# Design review: a minibinder against a Bacillaceae cupin-domain protein

The target is a cupin type-2 domain-containing protein from Bacillaceae, and the sequence shown may be one domain of it. Cupins are small beta-barrel proteins.

Target sequence: MKIYKFSKEHGKKVERYQSYLATYVKMAQTNKAATIGFMYIEREGTVGYHEAPIPQLFIVVEGEGWVTGENQKRIPIKRGEAALWEKGEWHTSGSAEGMTAIVIQSEVLHPEEFMEVKEHA

The binder is an 89-residue minibinder.

Starting design: NPNAPWSEPAQALAKDAHHRIEGFFRERRERGEPGNDRSFRQALVLIDRTIAEHRARAPISPDEVADARFQLVALARGLARNGPDGPPV

Folding the sequences together gives this model.
């Protein structure tokens, strides 16, 4: 499991098209099929320990919580941060107070090309 | 420390027990048998048997067993009520 930063300070100002006060953070790019969804984890909610069938990017857009890889060590994660789970990696997520994430699943995800690494889990 | 990483034997226990529980409820669905309190109690027996088998082969701490068992019981309860629907995330 790796954690990435996508908060505004990690982006690039948009200067084309007479744009101002806008910042773009590229997170991932794929040429494979992708499933994209919202994950709403309510207060005291958990997505139980299971295997990722394909690479998964878990992008926190609101709130905070925790994520694990295979060893079940809970790593804090918050708004502006994303977790990557590799194909076959067992993982868990949860939140004490609630968390909302965008989930991207695709055979090809390389977020390291676009986002800074926060932690090596 | 409650946030200590799980040992490799504890991880193996959880993965094996997860597969056995999912397999148990999948076979019931293929027979047209819905999840219920009886099937949940049968899954609890399977969990405790799987724990005993793994602890006989490698050291797994009481804290790791308690944590793994709590997660596996929650899994079995969910499968007994709702079954495995939608993509894994």
């Amino acid at each position: 499991m790796k954690i990435y930063k996508f908060s505004k300070e990690h982006g690039k100002k948009v200067e084309r098209y007479q744009s101002y006060l806008a910042t773009y953070v590229k997170m991932a790019q794929t040429n494979k099929a992708a499933t994209i969804g919202f994950m709403y984890i309510e207060r005291e909610g958990t997505v139980g320990y299971h295997e990722a069938p394909i690479p998964q990017l878990f992008i926190v857009v609101e709130g905070e919580g925790w994520v694990t890889g295979e060893n079940q060590k809970r790593i804090p994660i918050k708004r502006g941060e994303a977790a990557l789970w590799e194909k076959g990696e067992w993982h868990t997520s949860g939140s004490a107070e609630g968390m909302t994430a965008i989930v991207i699943q695709s055979e090809v995800l390389h977020p390291e090309e676009f986002m800074e690494v926060k932690e090596h889990a | 420390n409650p946030n200590a990483p799980w040992s490799e034997p504890a991880q193996a226990l959880a993965k094996d027990a997860h597969h056995r529980i999912e397999g148990f409820f999948r076979e019931r669905r293929e027979r047209g048998e819905p999840g219920n309190d009886r099937s949940f109690r049968q899954a609890l027996v399977l969990i405790d048997r799987t724990i005993a088998e793994h602890r006989a082969r490698a050291p797994i701490s009481p804290d790791e067993v308690a944590d793994a068992r709590f997660q596996l019981v929650a899994l079995a309860r969910g499968l007994a009520r709702n079954g495995p629907d939608g993509p894994p995330v």

The structures and the effects described here were all computed; nothing was measured, so whether any design really binds is unknown.

In the starting model, the binder's N-terminal loop lay along the target's loop at Glu70 to Arg74. Binder Trp6 covered target Asn71 and Gln72 and shared a backbone-to-backbone hydrogen bond with Asn71. Helix 1 crossed target Tyr49 and Trp90, with binder Lys15 in a salt bridge to target Glu70. From helix 3, binder Gln71 hydrogen-bonded to target Gln72. At the C-terminus, binder Pro88 and Val89 reached target Pro53 and Met39, and their backbones hydrogen-bonded to target strand residues.

Each mutant below is compared with the reference, the best design up to that point.

## 1. Pro5Glu/Trp6Gly/Gln11Asn

These mutations fell where the N-terminal loop leads into helix 1. Binder Pro5 lay against target Asn71 and Lys73, Trp6 covered Asn71 and Gln72, and Gln11 touched Glu70 and Asn71. The mutant is predicted to be severely damaging, and the reference stood. The model gave no reliable placement for the new residues. The likeliest reason is that glycine has no side chain to replace the broad aromatic surface of Trp6.

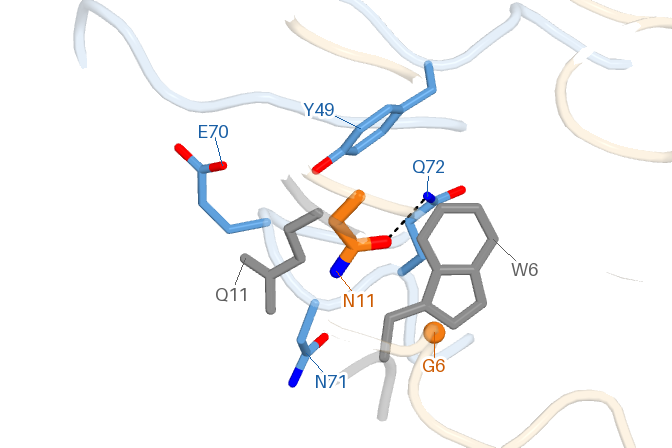
Close-up of Gln11Asn and Trp6Gly, with the old side chains in gray, the new ones in orange and target residues Tyr49, Glu70, Asn71 and Gln72 in blue. In every panel, a dashed line is a polar contact in that particular model; a bond that most other predictions lack is treated as absent in the text.

## 2. Trp6Thr/Gln11His/Gln71Ser

Trp6 and Gln11 were changed again, now with Gln71 on helix 3, whose side chain hydrogen-bonded to target Gln72. Binding is predicted to be greatly diminished, so the reference was kept. No new contacts could be assigned with confidence. Threonine is much smaller than tryptophan, and serine is shorter than glutamine, so lost reach probably contributed, though the shares cannot be separated.

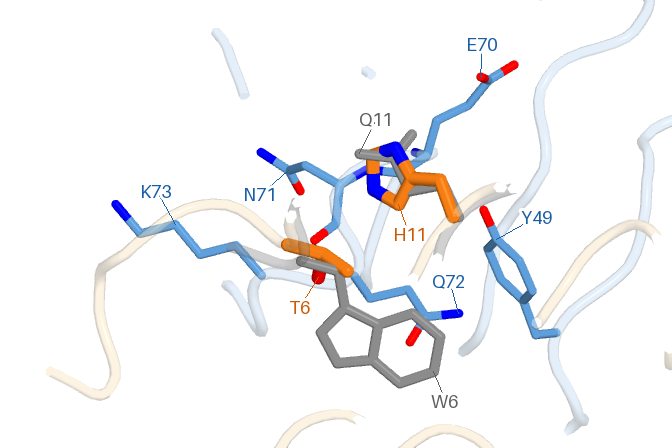
Close-up of Gln11His and Trp6Thr, with target residues Tyr49, Glu70, Asn71, Gln72 and Lys73.

## 3. Pro5Glu/Ala14Lys/Lys15Arg

Ala14 sat on helix 1 against target Tyr49; its neighbor Lys15 paired with target Glu70 and lay against Trp90. Pro5 was again replaced by an acid. This mutant, too, is predicted to be strongly damaging and was set aside. Its interface was not modelled reliably. Lys15Arg preserved the positive charge, so charge loss there is not the explanation; the bulk of lysine in place of the small Ala14 may be.

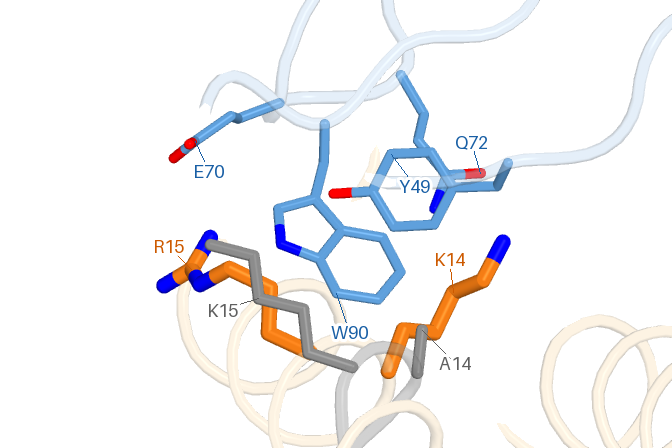
Close-up of Ala14Lys and Lys15Arg, with target residues Tyr49, Glu70, Gln72 and Trp90.

## 4. Lys15Tyr/His19Lys/Pro88Lys/Val89Ala

Two mutations were on helix 1, where Lys15 and His19 both lay against target Trp90, and two at the C-terminus. There Pro88 rested on target Pro53 and Val89 on Met39, with backbone hydrogen bonds to Gln105, His50 and His91. The computed effect is a large loss, leaving the reference unchanged. The new contacts are uncertain. Tyrosine cannot supply the positive charge that Lys15 offered target Glu70, which is one plausible cause among four mutations.

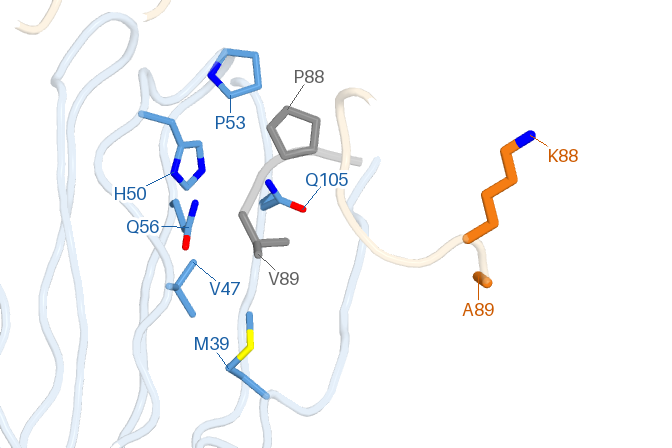
Close-up of Val89Ala and Pro88Lys, laid onto the earlier design's pose, with target residues Met39, Val47, His50, Pro53, Gln56 and Gln105.

## 5. Asn3Glu/Pro5His/Gln11His/Lys15Met

Asn3, near the start of the loop, only grazed target Lys73. The other three residues had the contacts already described: Pro5 with Asn71 and Lys73, Gln11 with Glu70 and Asn71, and Lys15 with Glu70 and Trp90. The combination is predicted to be highly damaging, and the reference remained in place. No trustworthy arrangement emerged. Methionine is uncharged, so the salt bridge to target Glu70 could not form, a likely part of the loss.

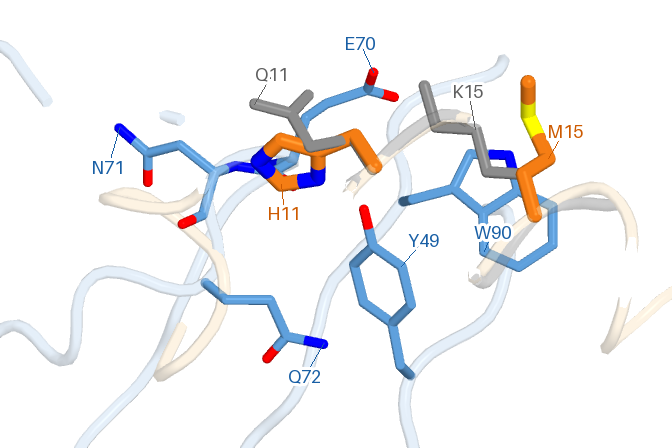
Close-up of Gln11His and Lys15Met, laid onto the earlier design's pose, with target residues Tyr49, Glu70, Asn71, Gln72 and Trp90.

## 6. Pro5Ala/Gln11Leu

Pro5 lay against target Asn71 and Lys73; Gln11 touched Glu70 and Asn71 without a hydrogen bond. Together the mutations are predicted to be advantageous, and this mutant became the reference. Ala5 kept only Asn71, while Leu11 kept both of its neighbors. Elsewhere, binder Pro2 gained contact and a backbone-to-backbone hydrogen bond with target Arg74, and binder His19 hydrogen-bonded to Glu51. Leucine perhaps suits position 11 because it packs there without burying an unpaired polar group.

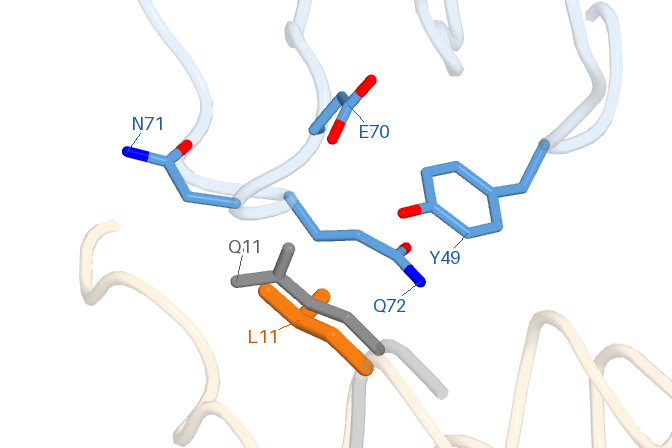
Close-up of Gln11Leu, with target residues Tyr49, Glu70, Asn71 and Gln72.

## 7. His18Thr/Val45Ala/Phe70Arg/Pro88Arg

On helix 1, the side chain of His18 hydrogen-bonded to the backbone of target Tyr49 and lay against His50 and Trp90. Val45 and Phe70 had no steady contact with the target, and Pro88 rested on Pro53. The mutant is predicted to boost binding and became the new reference. Thr18 kept only Trp90, while Arg88 kept Pro53 and the backbone hydrogen bond to Gln105. Lys15 gained contact with Tyr49, but the hydrogen bonds from Pro2 to Arg74, His19 to Glu51 and Val89 to His91 were lost. These contacts do not explain the improvement.

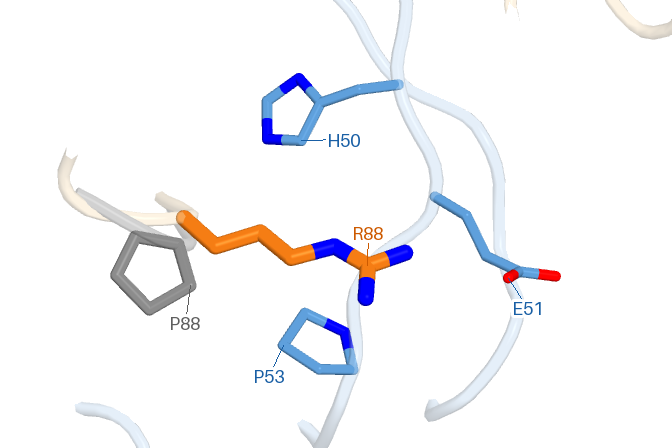
Close-up of Pro88Arg, with target residues His50, Glu51 and Pro53.

## 8. Pro2Leu/Ala5Asn

Pro2 now only skimmed target Gln72 and Arg74, while Ala5 lay against Asn71. The pair is predicted to be damaging, so the reference did not change. Leu2 still made only slight contact with Arg74. Asn5 formed a hydrogen bond to Asn71 and also reached Lys73, but Leu11 lost its contact with Gln72. The added hydrogen bond possibly did not repay the cost of stripping water from polar asparagine.

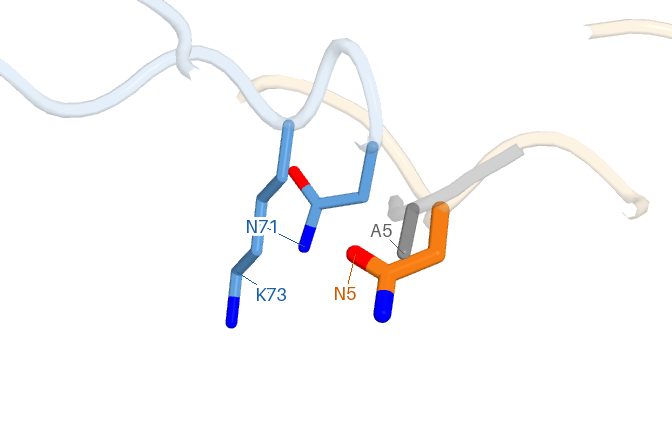
Close-up of Ala5Asn, with target residues Asn71 and Lys73.

## 9. Pro2Ile/Gln71Arg/Arg88Tyr/Val89Thr

This mutant changed both ends of the chain and helix 3. Gln71 hydrogen-bonded to target Gln72, Arg88 lay on Pro53, and Val89 packed against Met39, its backbone bonded to His50. Binding is predicted to fall sharply, and the reference was retained. The model did not settle on a dependable interface. Threonine is more polar than valine and probably suits the contact with Met39 less well, but the other mutations may matter as much.

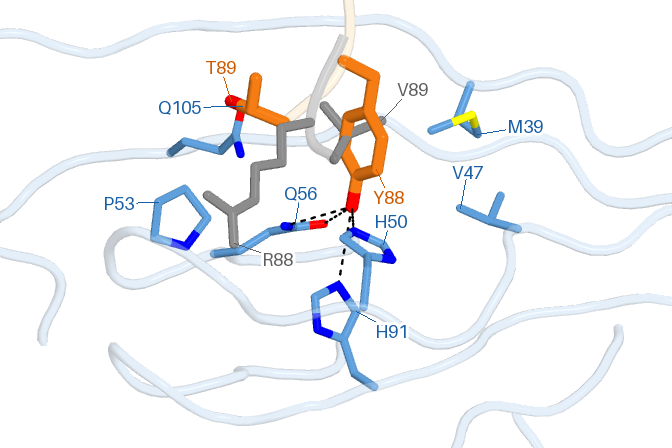
Close-up of Arg88Tyr and Val89Thr, with target residues Met39, Val47, His50, Pro53, Gln56, His91 and Gln105.

## 10. Pro2Asn/Ala5Ile/Leu11Arg/Arg88Gln

Here Leu11, which covered target Glu70, Asn71 and Gln72, was changed along with Pro2, Ala5 and Arg88. The result is predicted to be damaging, and the reference held. Several contacts nevertheless grew: Ile5 added Lys73, and the Gln88 side chain hydrogen-bonded to the backbone of Glu51. Arg11, however, no longer touched Gln72, and Lys15 lost Tyr49. A charged side chain in place of nonpolar Leu11 may have cost more than the new contacts returned.

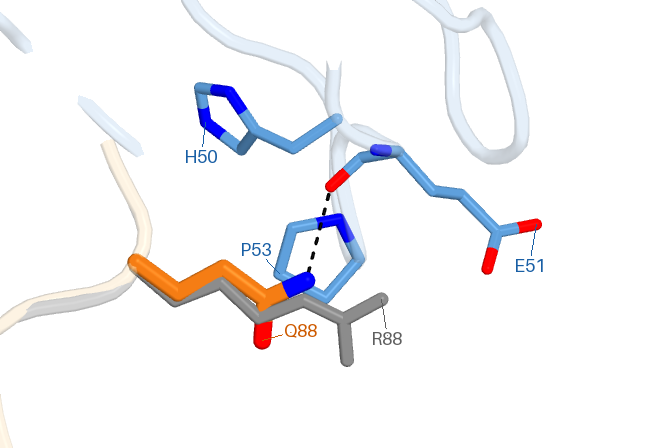
Close-up of Arg88Gln, with target residues His50, Glu51 and Pro53.

## 11. Asn3Leu/Ala4Met

Both residues were in the N-terminal loop and only brushed the target, Asn3 at Lys73 and Arg74, Ala4 at Gln72 and Lys73. The mutant is predicted to be tolerated, with essentially no net change, and the reference was not replaced. Leu3 and Met4 also made only glancing contact, though binder Pro2 regained its backbone hydrogen bond to Arg74. Such light contact probably left little to gain or lose.

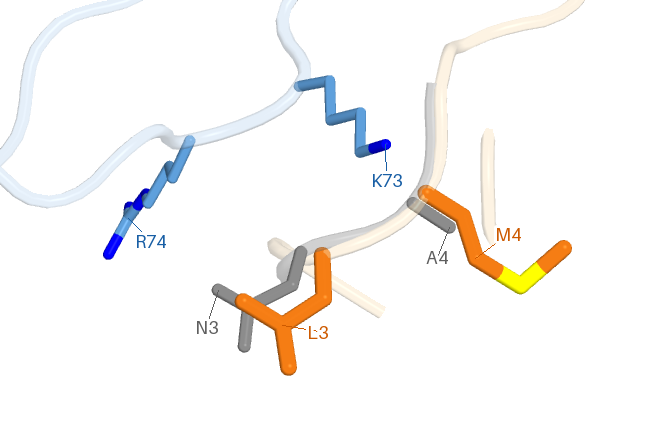
Close-up of Ala4Met and Asn3Leu, with target residues Lys73 and Arg74.

## 12. Ala4Tyr/Thr18Asn/His19Arg

Ala4 had slight contact with target Gln72 and Lys73, while Thr18 and His19 lay against Trp90. Together these mutations are predicted to be advantageous, and the mutant became the reference. Asn18 and Arg19 stayed on Trp90, and Tyr4 still only grazed the target. The unchanged Asn3 now lay against Arg74, its side chain hydrogen-bonded to that residue's backbone, and Val89 regained its backbone bond to His91. These added contacts may account for some of the gain, but no single mutation can be credited.

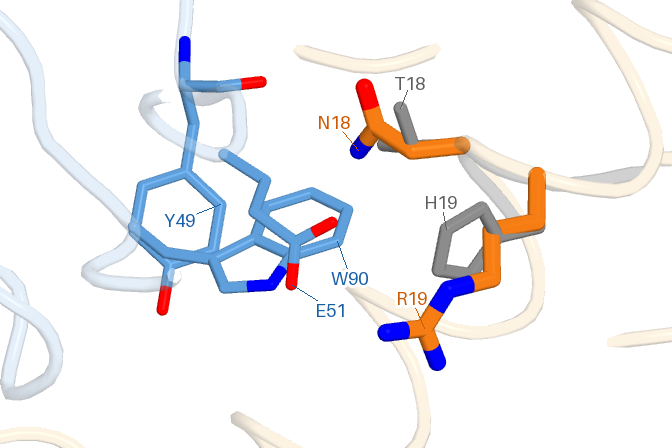
Close-up of Thr18Asn and His19Arg, with target residues Tyr49, Glu51 and Trp90.

## 13. Asn3Ser/Tyr4Phe/Asn18Gln

Asn3 held target Arg74, Tyr4 lightly touched Asn71, Gln72 and Lys73, and Asn18 lay on Trp90. The trio is predicted to be strongly damaging, so the reference stayed. Yet Ser3 kept the hydrogen bond to the backbone of Arg74, Phe4 kept its faint contacts, and Gln18 even added a hydrogen bond to the backbone of Tyr49. The contacts offer no explanation for so large a loss.

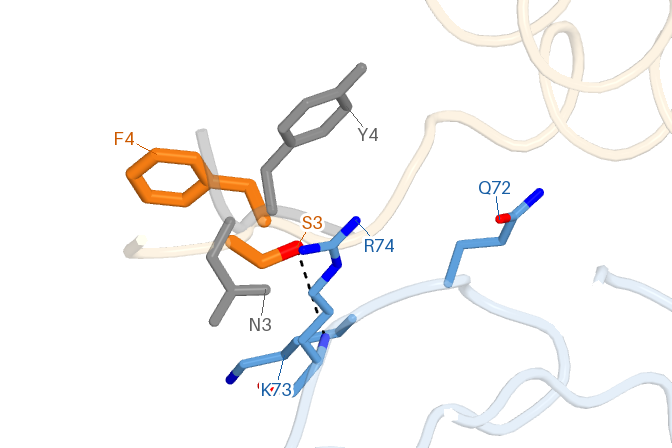
Close-up of Asn3Ser and Tyr4Phe, with target residues Gln72, Lys73 and Arg74.

## 14. Ala5Pro/Leu11Gln/Arg19His/Arg88Pro

All four mutations restored residues of the starting design. In the reference, Ala5 and Leu11 covered target Asn71, Leu11 also touched Glu70, Arg19 lay on Trp90, and Arg88 on Pro53. The reversal is predicted to diminish binding greatly and was not carried forward. Pro88 lost Pro53, and Asn3 lost Arg74, while the other three kept their partners. Returning a polar glutamine to position 11 may have hurt, but the four effects cannot be separated.

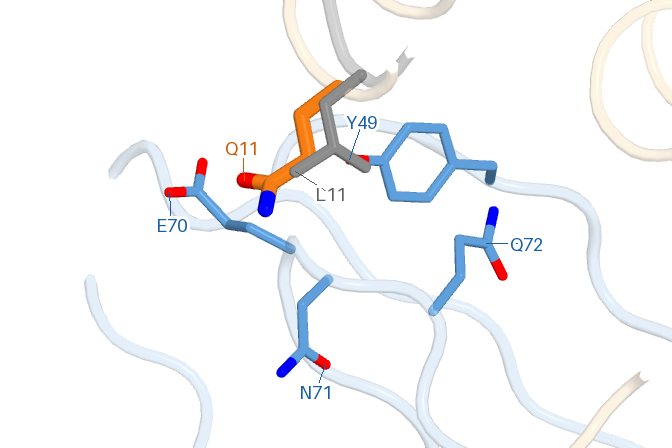
Close-up of Leu11Gln, with target residues Tyr49, Glu70, Asn71 and Gln72.

## 15. Tyr4Ala/Asn18His/Arg70Phe

This mutant also restored starting residues. Tyr4 made faint loop contacts, Asn18 lay against target Trp90, and Arg70 had no steady target contact. It is predicted to be damaging, and the reference was unaffected. His18 added Tyr49 and a hydrogen bond to its backbone, and Pro2 took up Arg74, but Asn3 let Arg74 go. With gains and losses so mixed, the contacts do not settle the cause.

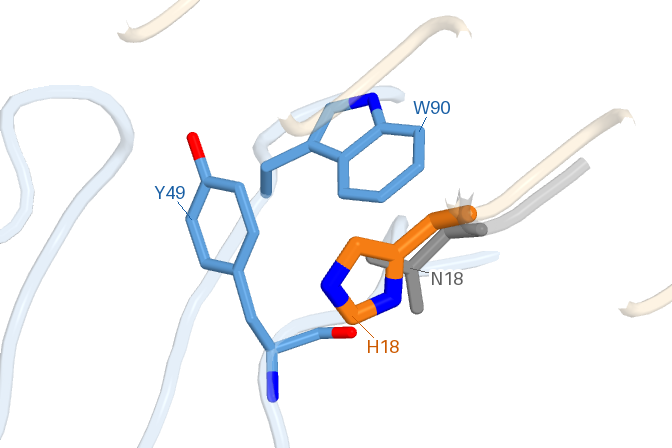
Close-up of Asn18His, with target residues Tyr49 and Trp90.

## 16. Ala5His/Arg88Ala

Ala5 lay against target Asn71, and Arg88 rested on Pro53 while its backbone bonded to Gln105. Changing both is predicted to be severely damaging; the reference survived. His5 reached Lys73 as well as Asn71, but Ala88 kept only the backbone bond, and Asn3 lost its contacts with Arg74. Alanine is probably too short to cover Pro53 as arginine did.

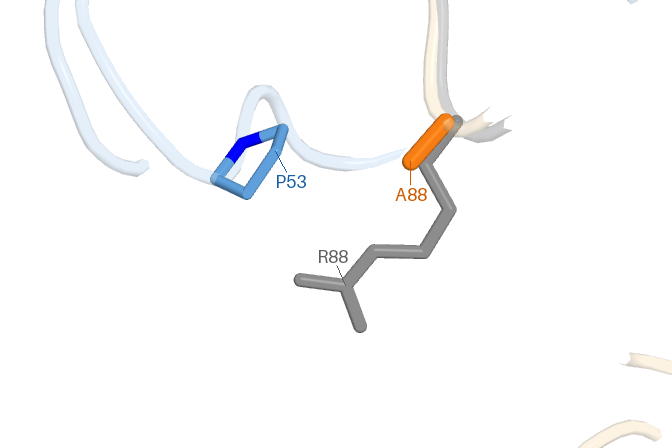
Close-up of Arg88Ala, with target residue Pro53.

## 17. Trp6Met/Asn18Leu/Gln71Arg

Trp6 lay on target Gln72 and kept its backbone bond to Asn71; Asn18 lay against Trp90, and Gln71 hydrogen-bonded to Gln72. The mutant is predicted to be very damaging and did not displace the reference. Its new contacts could not be modelled with confidence. Methionine is nonpolar but lacks tryptophan's wide aromatic face, which may be what this spot needs.

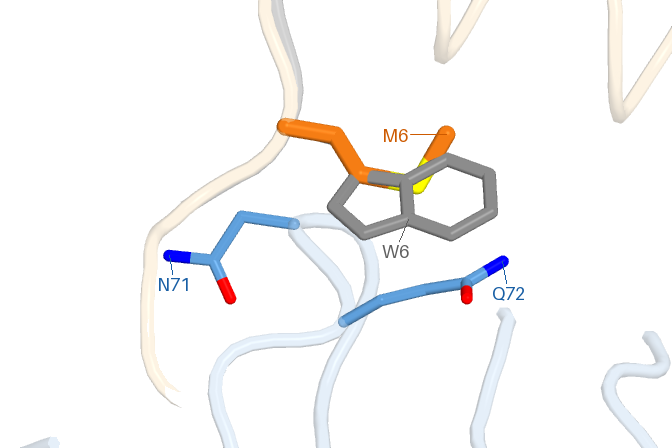
Close-up of Trp6Met, with target residues Asn71 and Gln72.

## 18. Ala5Asn/Ala14Asn/Lys15Asn/Arg19Met

Three helix 1 residues were changed with Ala5: Ala14 on target Tyr49, Lys15 paired with Glu70, and Arg19 against Trp90. The computed outcome is a large loss, and the reference stood. No firm interface was found. Two positive charges were removed, and the loss of Lys15 opposite target Glu70 is the more readily understood.

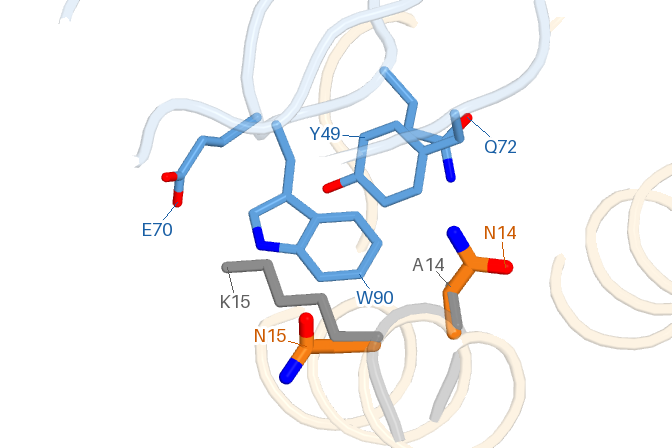
Close-up of Lys15Asn and Ala14Asn, laid onto the earlier design's pose, with target residues Tyr49, Glu70, Gln72 and Trp90.

## 19. Ala14Ser/Arg19Glu

Ala14 lay against target Tyr49 and Arg19 against Trp90. The pair is predicted to be damaging, though less so than the previous mutant, and the reference was kept. Ser14 and Glu19 retained the same partners, so contacts alone do not explain the loss. An acid at position 19, close to target Glu51, may be repelled.

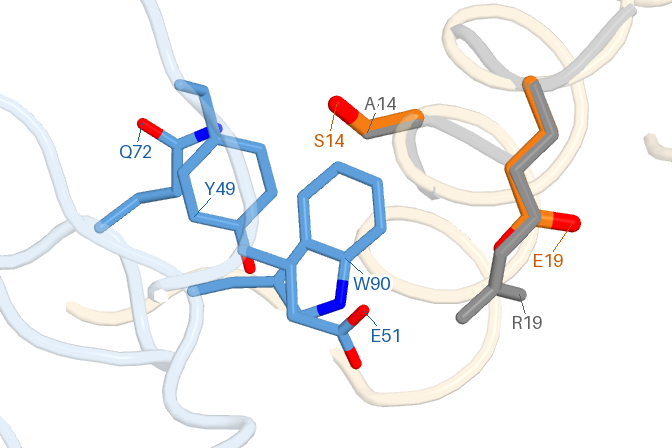
Close-up of Ala14Ser and Arg19Glu, with target residues Tyr49, Glu51, Gln72 and Trp90.

## The final design

The best design was the mutant from trial 12, predicted to be far better than the starting design. It carries Ala4Tyr, Pro5Ala, Gln11Leu, His18Asn, His19Arg, Val45Ala, Phe70Arg and Pro88Arg.

Final design: NPNYAWSEPALALAKDANRRIEGFFRERRERGEPGNDRSFRQALALIDRTIAEHRARAPISPDEVADARRQLVALARGLARNGPDGPRV

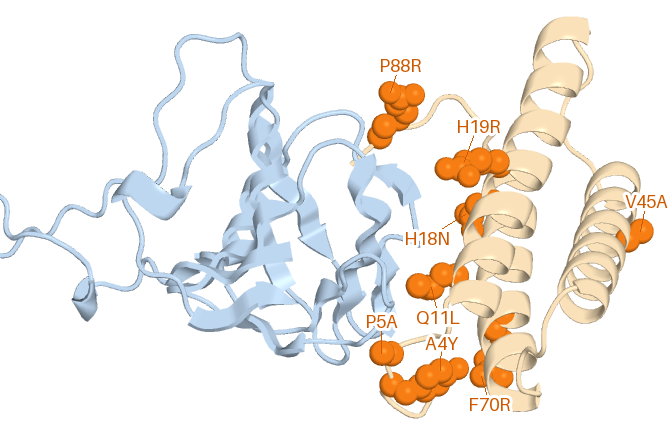
The whole final complex, with the target in pale blue, the binder in pale orange and the side chains that differ from the start as orange spheres.

## What this target wants from a binder

Every mutant combined several mutations, so these lessons describe what the predictions favor, not proven single effects.

At the target's Glu70 to Arg74 loop, they favor a broad aromatic at binder position 6: glycine, threonine and methionine all appeared in strongly damaging mutants. Position 5 seems to want small, nonpolar alanine, and position 11 nonpolar leucine, since the polar or charged residues tried there accompanied losses. Glutamine at position 71, bonded to target Gln72, was never replaced successfully.

Facing target Tyr49, Glu70 and Trp90, the predictions favor small alanine at position 14 and lysine at 15. Even arginine at 15 came with a loss, so positive charge alone may not be enough. Position 18 is less clear: threonine and asparagine appeared in improved designs, but contacts did not track outcome. Arginine is favored at 19, and an acid there looks unwise.

At the C-terminus, arginine at 88 to cover target Pro53 and valine at 89 against Met39 are favored, with the backbone left free to bond to the target strands. The outer loop, at positions 3 and 4, tolerated one nonpolar pair but not every change. Above all, an added hydrogen bond or contact did not reliably bring a better prediction, so new polar groups deserve caution.